# Fitting a minibinder to a URO-D domain protein

How does a small protein grip a surface that offers both strand backbone and greasy side chains? Backbone groups need hydrogen-bond partners in the proper geometry, while nonpolar patches need a cover of matching shape. That is the problem posed by the target, a uroporphyrinogen decarboxylase (URO-D) domain-containing protein from Dialister invisus.

Target sequence: MAKEAIRLGADGIFFASQMSSYDVMDTELYLEYGKPYDLQVLEAAKEGWMNTVHAHGSNVMFDILSDYPANVFNWHAWETLPAIDEAKQLTGKCLMGGLNRTDITNCNRNAIRNQIYASYQLTGGRGLILTPGCVIRYPLNDAMLAYINTAKAFVENHMAL

Starting binder, 90 residues: GRSFPPPSELSNARLLLEFGGVLIRVLIPLPKGSAIGIFFRYPFPLKEALEVREELRKRLEELPEDASDEEIVKVINETLREFEERKKKQ

The two are predicted to dock like this:
């Protein structure tokens, strides 16, 4: 499935690891039963250029997931660990996250700006996809437009950095 | 740390396979190699999702570099609506 989808033109897979939480599964069980199958899926998708590992839930097994052969690491930054600078250091990957879903939904522009600022300080502004880490339904609404406006305006004001 | 893929690819629609569906991702480039990400779950088969992704890429690339955020959102919403309506005519 994954290899064929990429051959047909998909840019990669979005791999949501559901059992890779210390709250859900014992580490030894995950290493024995979970990780080998995760790696088979990721190997099948290896020709993708934007393969994304999404760490689901709280208390994620980040030290295990950080070594997975993927291009992007995605999690609910600011809501759960790891911290953004820790994730960048340990994975060396593009990070996808950095925005709190509730702040976007509520159009909390100051919170969005603060989160973008912190994300840039912690990453240097490279290898960063700013997103709430959640799937959005179309049509895009005013909250999403506010998110786009706020992010672009903030970065434009900091281009001299 | 590994830098993000080249900026020239950041405004394009991207398609990711997820078990249970397809995600279409639009990347709006920001300076210094970062981007804004917008993700949609697309409930139709992969073949149709590839067509949507390509049409989104094309229309977003046709926008001028100084296109407003409203214009970008309009292109995304109109493109997805058109494909949804095409499906209903079958």
């Amino acid at each position: 499935m994954a290899k064929e989808a990429i051959r047909l033109g998909a840019d990669g897979i979005f791999f949501a690891s559901q059992m890779s939480s210390y709250d859900v599964m014992d580490t030894e069980l995950y290493l024995e039963y979970g990780k080998p199958y995760d790696l088979q899926v990721l190997e099948a998708a290896k020709e993708g250029w934007m393969n994304t590992v999404h760490a689901h839930g709280s208390n994620v097994m980040f030290d295990i997931l950080s070594d997975y052969p993927a291009n992007v690491f995605n999690w609910h930054a600011w809501e759960t660990l790891p911290a953004i600078d820790e994730a960048k250091q340990l994975t060396g990957k593009c990070l996808m996250g950095g925005l709190n879903r509730t702040d976007i939904t509520n159009c909390n522009r100051n919170a969005i700006r603060n989160q973008i600022y912190a994300s840039y300080q912690l990453t240097g502004g490279r290898g960063l996809i700013l997103t709430p880490g959640c799937v959005i339904r179309y049509p895009l609404n005013d909250a999403m437009l506010a998110y786009i406006n706020t992010a672009k305006a903030f970065v434009e004001n900091h281009m001299a950095l | 740390g590994r830098s993000f893929p080249p900026p020239s690819e950041l405004s394009n629609a991207r398609l990711l396979l997820e078990f249970g569906g397809v995600l279409i991702r639009v990347l709006i480039p920001l300076p210094k190699g970062s981007a804004i990400g917008i993700f949609f779950r697309y409930p139709f088969p992969l073949k149709e999702a590839l067509e949507v992704r390509e049409e989104l890429r094309k229309r977003l690339e046709e926008l001028p570099e100084d296109a407003s955020d409203e214009e970008i959102v309009k292109v995304i919403n109109e493109t997805l609506r058109e494909f949804e309506e095409r499906k209903k005519k079958q």

All structures and binding effects described here are inferred by computation, and none is measured. A script chooses the mutations, and each mutant is compared with the reference, meaning the best design so far.

## Leu23Met

Q: Rate Leu23Met as a modification to binding.

A: Harmful, by prediction. In the binder's second strand, Leu23 rests against target Phe14 and Val135. Methionine is also nonpolar, but its flexible, unbranched chain may fit less snugly. The mutant cannot be placed reliably on the target, so its contacts are unknown.

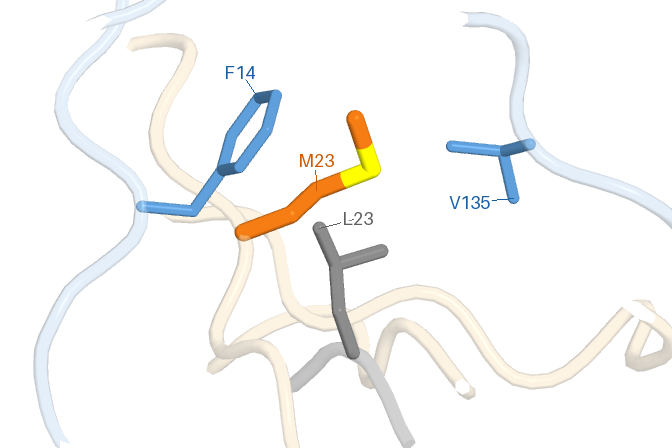
Leu23Met laid onto the reference pose, with the old side chain gray, the new one orange, and target Phe14 and Val135 blue. Only one of the repeated predictions is pictured each time, with dashes for its possible hydrogen bonds; some don't hold up in repeat predictions, and the text doesn't count them.

## Ser3Leu/Leu16Ile/Phe39Val

Q: Categorise Ser3Leu/Leu16Ile/Phe39Val: affinity-enhancing, affinity-reducing, or affinity-neutral.

A: Predicted to be affinity-reducing. Binder Ser3, in a loop, has no lasting contact. Its first-strand Leu16 touches target Asp11 through Phe14 and Met50, while its third-strand Phe39 meets target Met96 and Thr131. Both strand mutations reshape interface side chains, but without a dependable model of the complex or separate mutants, none of the three can be blamed.

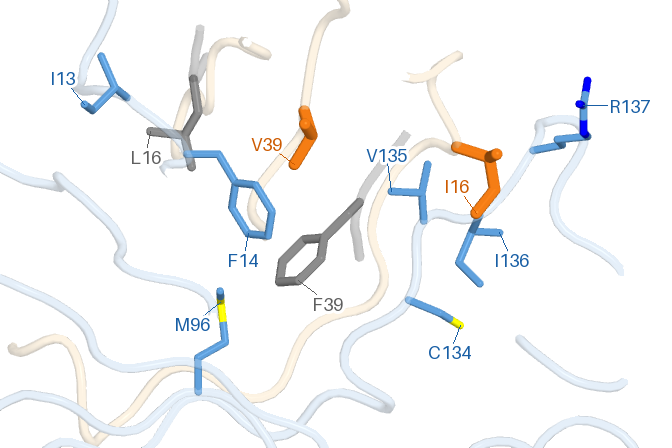
Leu16Ile and Phe39Val overlaid on the reference pose, near target Ile13, Phe14, Met96 and Ile136.

## Lys32Val

Q: Indicate whether Lys32Val raises, lowers, or preserves binding.

A: It lowers predicted binding. Binder Lys32 sits in a loop and only grazes target Gly125, Arg126, Met159 and Leu161. The mutant has no trustworthy placement, and such faint contacts do not explain the loss.

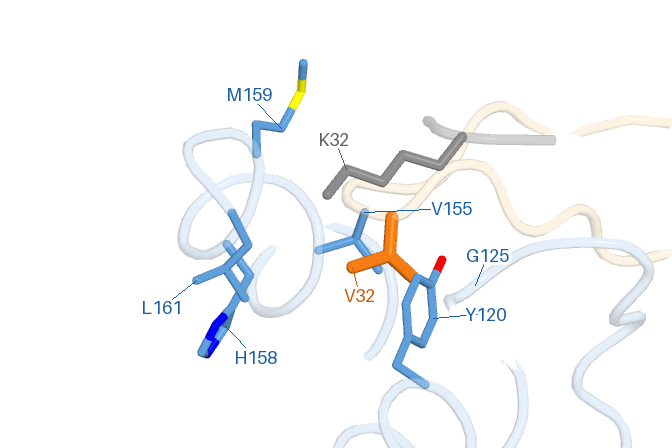
Lys32Val on the reference pose, near target Tyr120, Gly125, Met159 and Leu161.

## Leu46Met

Q: Does Leu46Met strengthen or weaken the complex?

A: It is expected to weaken it. Leu46, in the binder's first helix, leans on target Ala5. Branched leucine may cover that small side chain better, though the mutant's position is too uncertain to check.

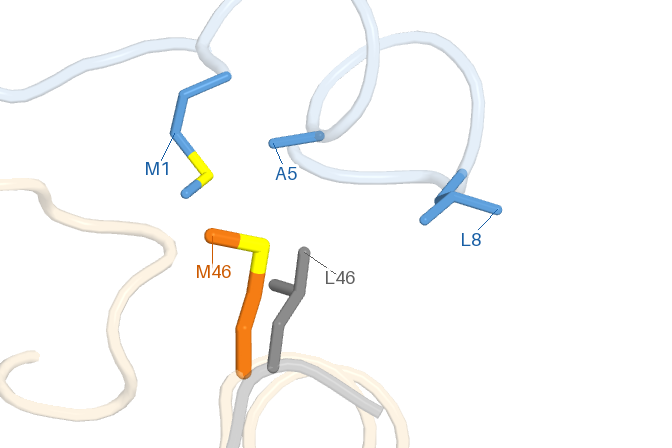
Leu46Met overlaid on the reference pose beside target Met1, Ala5 and Leu8.

## Asp69Ala

Q: Rate the effect of Asp69Ala on binding.

A: Predicted to be harmful. Asp69, in the binder's second helix, touches target Ile148, hydrogen-bonds to target Asn149 and forms a salt bridge with target Lys152. Alanine's methyl group can make neither polar interaction, a plausible cost, although no reliable complex emerges to confirm it.

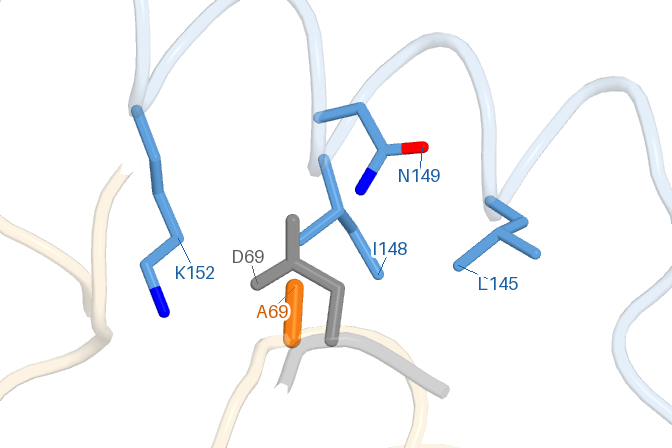
Asp69Ala on the reference pose, with target Leu145, Ile148, Asn149 and Lys152.

## Leu30Lys/Pro31Phe/Glu70Val

Q: Is Leu30Lys/Pro31Phe/Glu70Val affinity-enhancing, affinity-reducing, or affinity-neutral?

A: Affinity-reducing, as computed. In the binder's second strand, Leu30 meets target Lys152 and Val155, and Pro31 shares the latter. Its second-helix Glu70 touches target Leu145. Placing lysine near lysine or losing proline's rigidity could hurt, but the mutant finds no convincing placement and the causes cannot be separated.

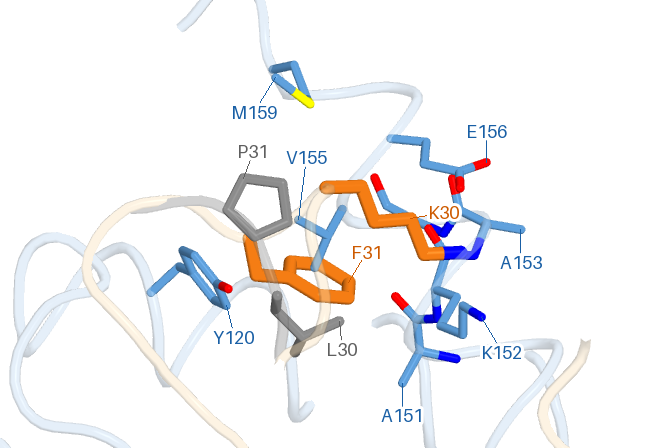
Leu30Lys and Pro31Phe laid onto the reference pose near target Lys152, Val155 and Glu156.

## Phe39Pro

Q: Indicate whether Phe39Pro raises, lowers, or preserves binding.

A: It raises predicted binding greatly, and this mutant becomes the reference. Binder Phe39 lies against target Met96 and Thr131, whereas proline meets target Val135 and Ile136. The backbone hydrogen bond to target Ile136 survives, since proline lacks an amide hydrogen but can still accept through its carbonyl. Its ring may hold the third strand in a shape suited to pairing. Elsewhere, binder Phe4 shifts from target Gly127 and Ile129 toward Met50, Asn71 and Val72.

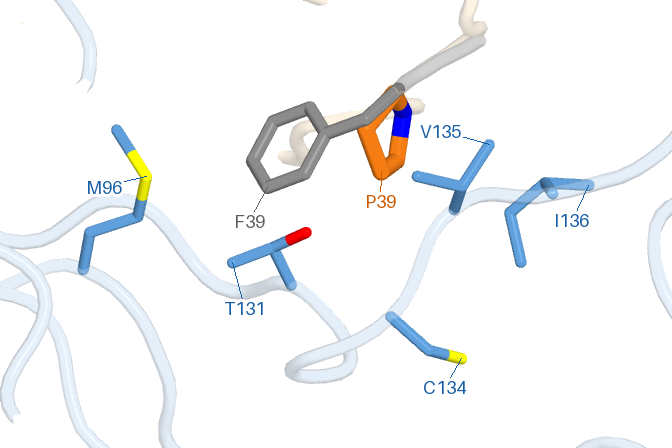
Phe39Pro among target Met96, Thr131, Cys134, Val135 and Ile136.

## Phe40Ile

Q: Does Phe40Ile strengthen or weaken the complex?

A: Neither appreciably, by prediction, so the reference stands. Third-strand binder Phe40 touches target Tyr138 and Leu140, and isoleucine keeps only the latter. A new backbone hydrogen bond between binder Arg41 and target Ile136 may offset the loss.

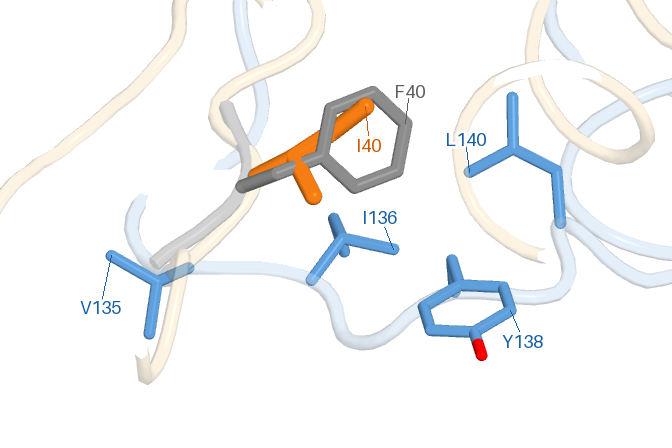
Phe40Ile beside target Ile136, Tyr138 and Leu140.

## Ser34Ile/Phe40Ile/Asp69Ser

Q: Rate Ser34Ile/Phe40Ile/Asp69Ser as a modification to binding.

A: Beneficial, as modelled, and all three are carried forward. At binder position 34, in the third strand, hydrogen bonds to target Tyr120 and Gly125 give way to nonpolar packing against target Tyr120, Leu128 and Val155. Binder Ser69 loses the salt bridge but hydrogen-bonds to the backbone of target Asn149, and it has a hydroxyl that alanine lacks. Binder Ile40 again keeps only target Leu140. Since Phe40Ile alone is about neutral, the gain probably involves the other mutations or the combination.

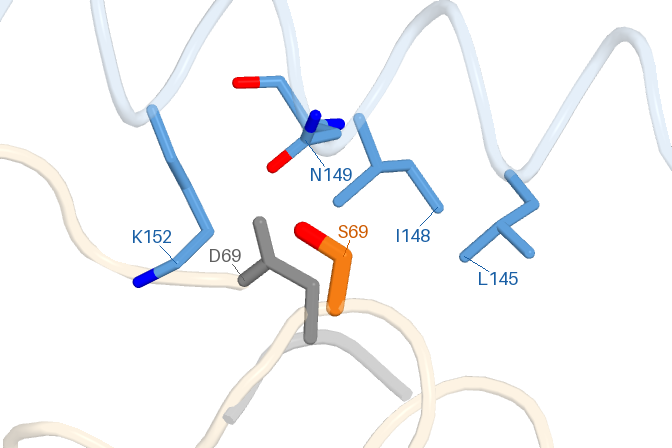
Asp69Ser with target Leu145, Ile148, Asn149 and Lys152.

## Arg41Ile

Q: Categorise Arg41Ile: affinity-enhancing, affinity-reducing, or affinity-neutral.

A: Roughly affinity-neutral in the prediction, and not adopted. Either residue at this third-strand position touches target Val135 and pairs with the backbone of target Ile136. Isoleucine adds contact with target Arg137 to little effect, suggesting that the backbone matters more here.

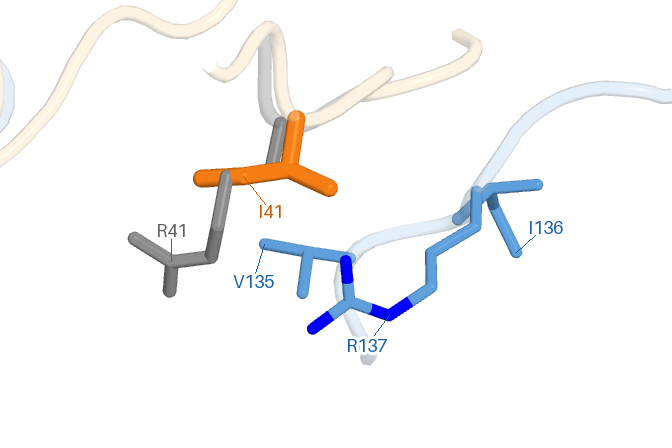
Arg41Ile alongside target Val135, Ile136 and Arg137.

## Leu27Arg

Q: Indicate whether Leu27Arg raises, lowers, or preserves binding.

A: It lowers computed binding. Second-strand binder Leu27 covers target Ile129, while arginine finds no stable partner. Binder Pro7 also loses target Gly127 and Ile129. A charged group is probably a poor match for this nonpolar patch.

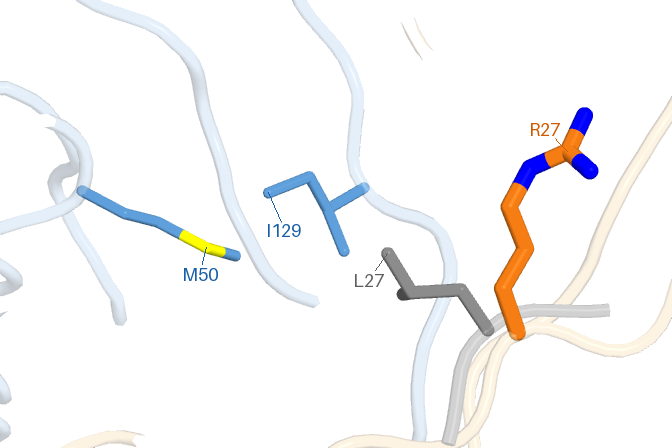
Leu27Arg near target Met50 and Ile129.

## Leu16Val

Q: Does Leu16Val strengthen or weaken the complex?

A: It is predicted to strengthen it, and valine joins the reference. Binder Val16 keeps target Gly12 and Ile13 but gives up target Asp11, Phe14 and Met50. Next door, binder Leu17 gains target Ala5 and Ile13. Valine favors strands, and its smaller size may let its neighbor settle closer. The larger isoleucine appears only in a combined mutant, so it offers no clean comparison.

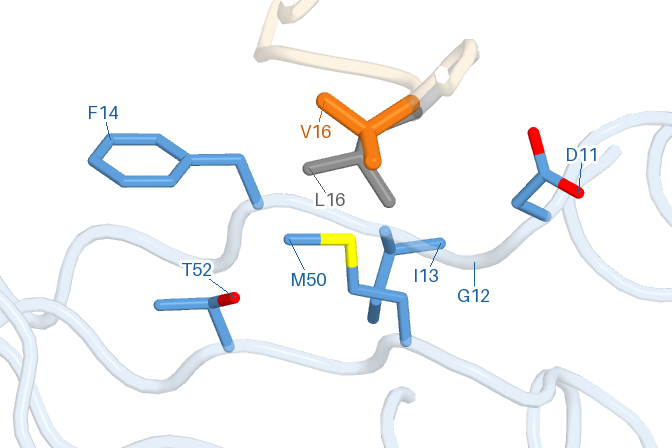
Leu16Val with target Asp11, Gly12, Ile13, Phe14 and Met50.

## Leu17Ser/Leu30Phe/Leu50Phe

Q: Rate the effect of Leu17Ser/Leu30Phe/Leu50Phe on binding.

A: Expected to be harmful. Binder Ser17 retains backbone bonds to target Gly12 and Phe14 but loses leucine's packing against target Ala5 and Ile13. Binder Phe30 keeps target Lys152 and Val155 while losing Glu156, and the binder's first-helix Phe50 still meets target Leu8 and Gly9. Uncovering nonpolar surface with serine is a plausible cause, though it is not isolated.

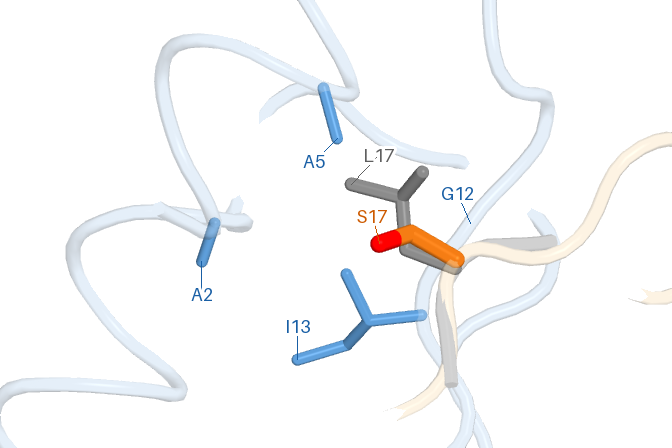
Leu17Ser near target Ala2, Ala5, Gly12 and Ile13.

## Glu18Ala/Arg53Lys/Leu80Met

Q: Is Glu18Ala/Arg53Lys/Leu80Met affinity-enhancing, affinity-reducing, or affinity-neutral?

A: Affinity-enhancing, by prediction, and all three enter the reference. First-strand binder Glu18 merely brushes target Phe14 and Val135, whereas alanine sits against the phenyl ring. Lys53, in the binder's first helix, loses arginine's bonds to target Gly9 and Asp11, and its second-helix Met80 keeps target Tyr138. Binder Arg25 leaves target Phe14, gaining contact with Met50 and a hydrogen bond to Thr52. Removing a charge beside nonpolar residues may outweigh the lost salt bridge, but the credit belongs to the set.

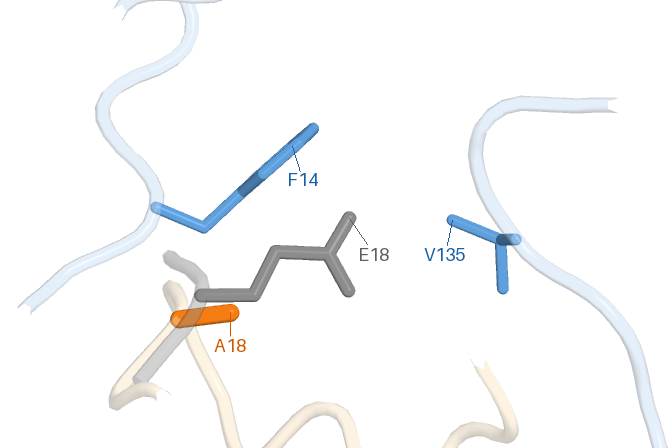
Glu18Ala beside target Phe14 and Val135.

## Lys32Gly

Q: Indicate whether Lys32Gly raises, lowers, or preserves binding.

A: It lowers modelled binding. In this reference, binder Lys32 lies against target Tyr120 and Leu161, while glycine hardly reaches the target. Valine also fares worse here, so the loop may benefit from a long side chain.

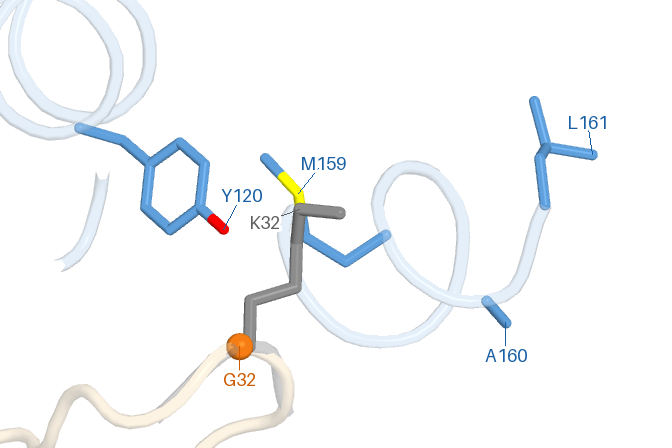
Lys32Gly near target Tyr120, Met159 and Leu161.

## Leu30Tyr

Q: Does Leu30Tyr strengthen or weaken the complex?

A: It is computed to do little of either, and leucine stays. Binder Tyr30 keeps target Val155 and trades target Lys152 for packing and a hydrogen bond with Glu156. The exchange seems about even, suggesting that an aromatic ring is tolerable here.

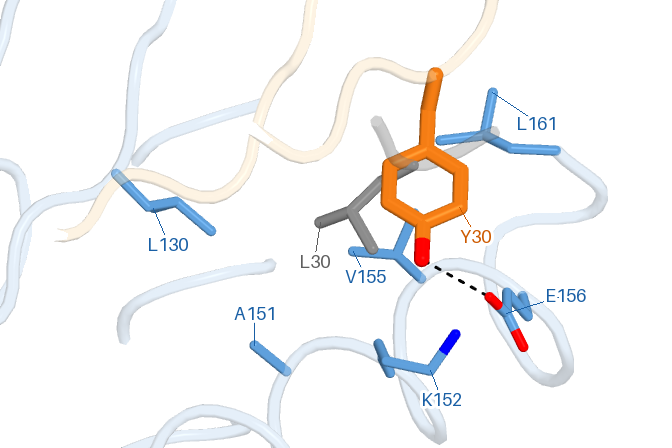
Leu30Tyr with target Lys152, Val155 and Glu156.

## Arg25Gly

Q: Rate Arg25Gly as a modification to binding.

A: Severely harmful, by prediction. From the binder's second strand, Arg25 stretches across target Met50, Thr52 and Met96 and hydrogen-bonds to the threonine. Arginine suits this mixed patch because it has a hydrocarbon stem and a polar tip. Glycine loses all these contacts and may also loosen the strand.

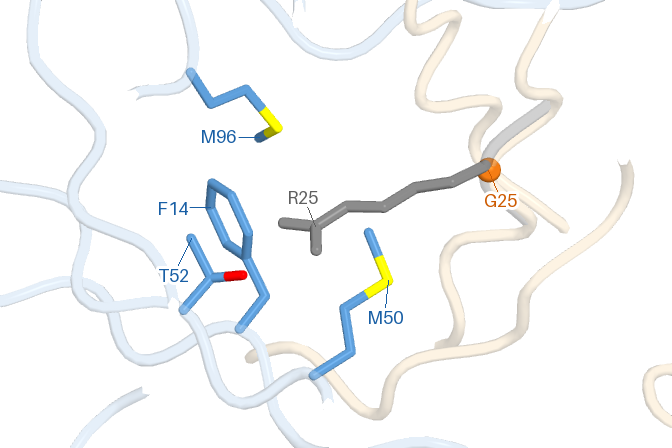
Arg25Gly among target Phe14, Met50, Thr52 and Met96.

## The resulting design

The best design is Leu16Val/Glu18Ala/Ser34Ile/Phe39Pro/Phe40Ile/Arg53Lys/Asp69Ser/Leu80Met. Its predicted binding is far better than that of the start, and its interface is modelled with confidence.

Final sequence: GRSFPPPSELSNARLVLAFGGVLIRVLIPLPKGIAIGIPIRYPFPLKEALEVKEELRKRLEELPEDASSEEIVKVINETMREFEERKKKQ

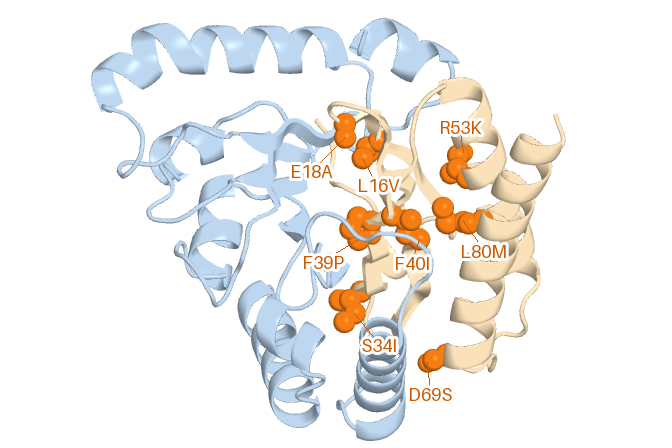
The whole final complex, with the target pale blue, the binder pale orange and side chains that differ from the start as orange spheres.

## What this target wants from a binder

The predictions favor backbone pairing along two binder strands. In the first, Leu15 and Leu17 bond to target Asp11, Gly12 and Phe14. In the third, Ala35 and Gly37 bond to target Leu128 and Leu130, and binder Pro39 and Arg41 to target Ile136. Proline at 39 brings the largest gain from a single mutation, and compact valine at 16 also helps on its own.

Around this framework, the models favor mostly nonpolar binder side chains: Leu17 against target Ala5 and Ile13, Leu23 against target Phe14 and Val135, Leu27 against target Ile129, and Leu46 against target Ala5. Binder Ala18, Ile34 and the small, polar Ser69 also fit, though their support comes from combined mutants. Long side chains are preferred at binder Lys32 and especially Arg25, while the second helix covers target Tyr138, Leu140 and Leu145. Binder positions 30, 40 and 41 tolerate some variation.

The predictions argue against shortening binder residues 25 or 32, putting arginine at 27, replacing leucine with methionine at 23 or 46, or reducing 69 to alanine. They do not require every salt bridge to be kept, since designs that give one up can still come out ahead.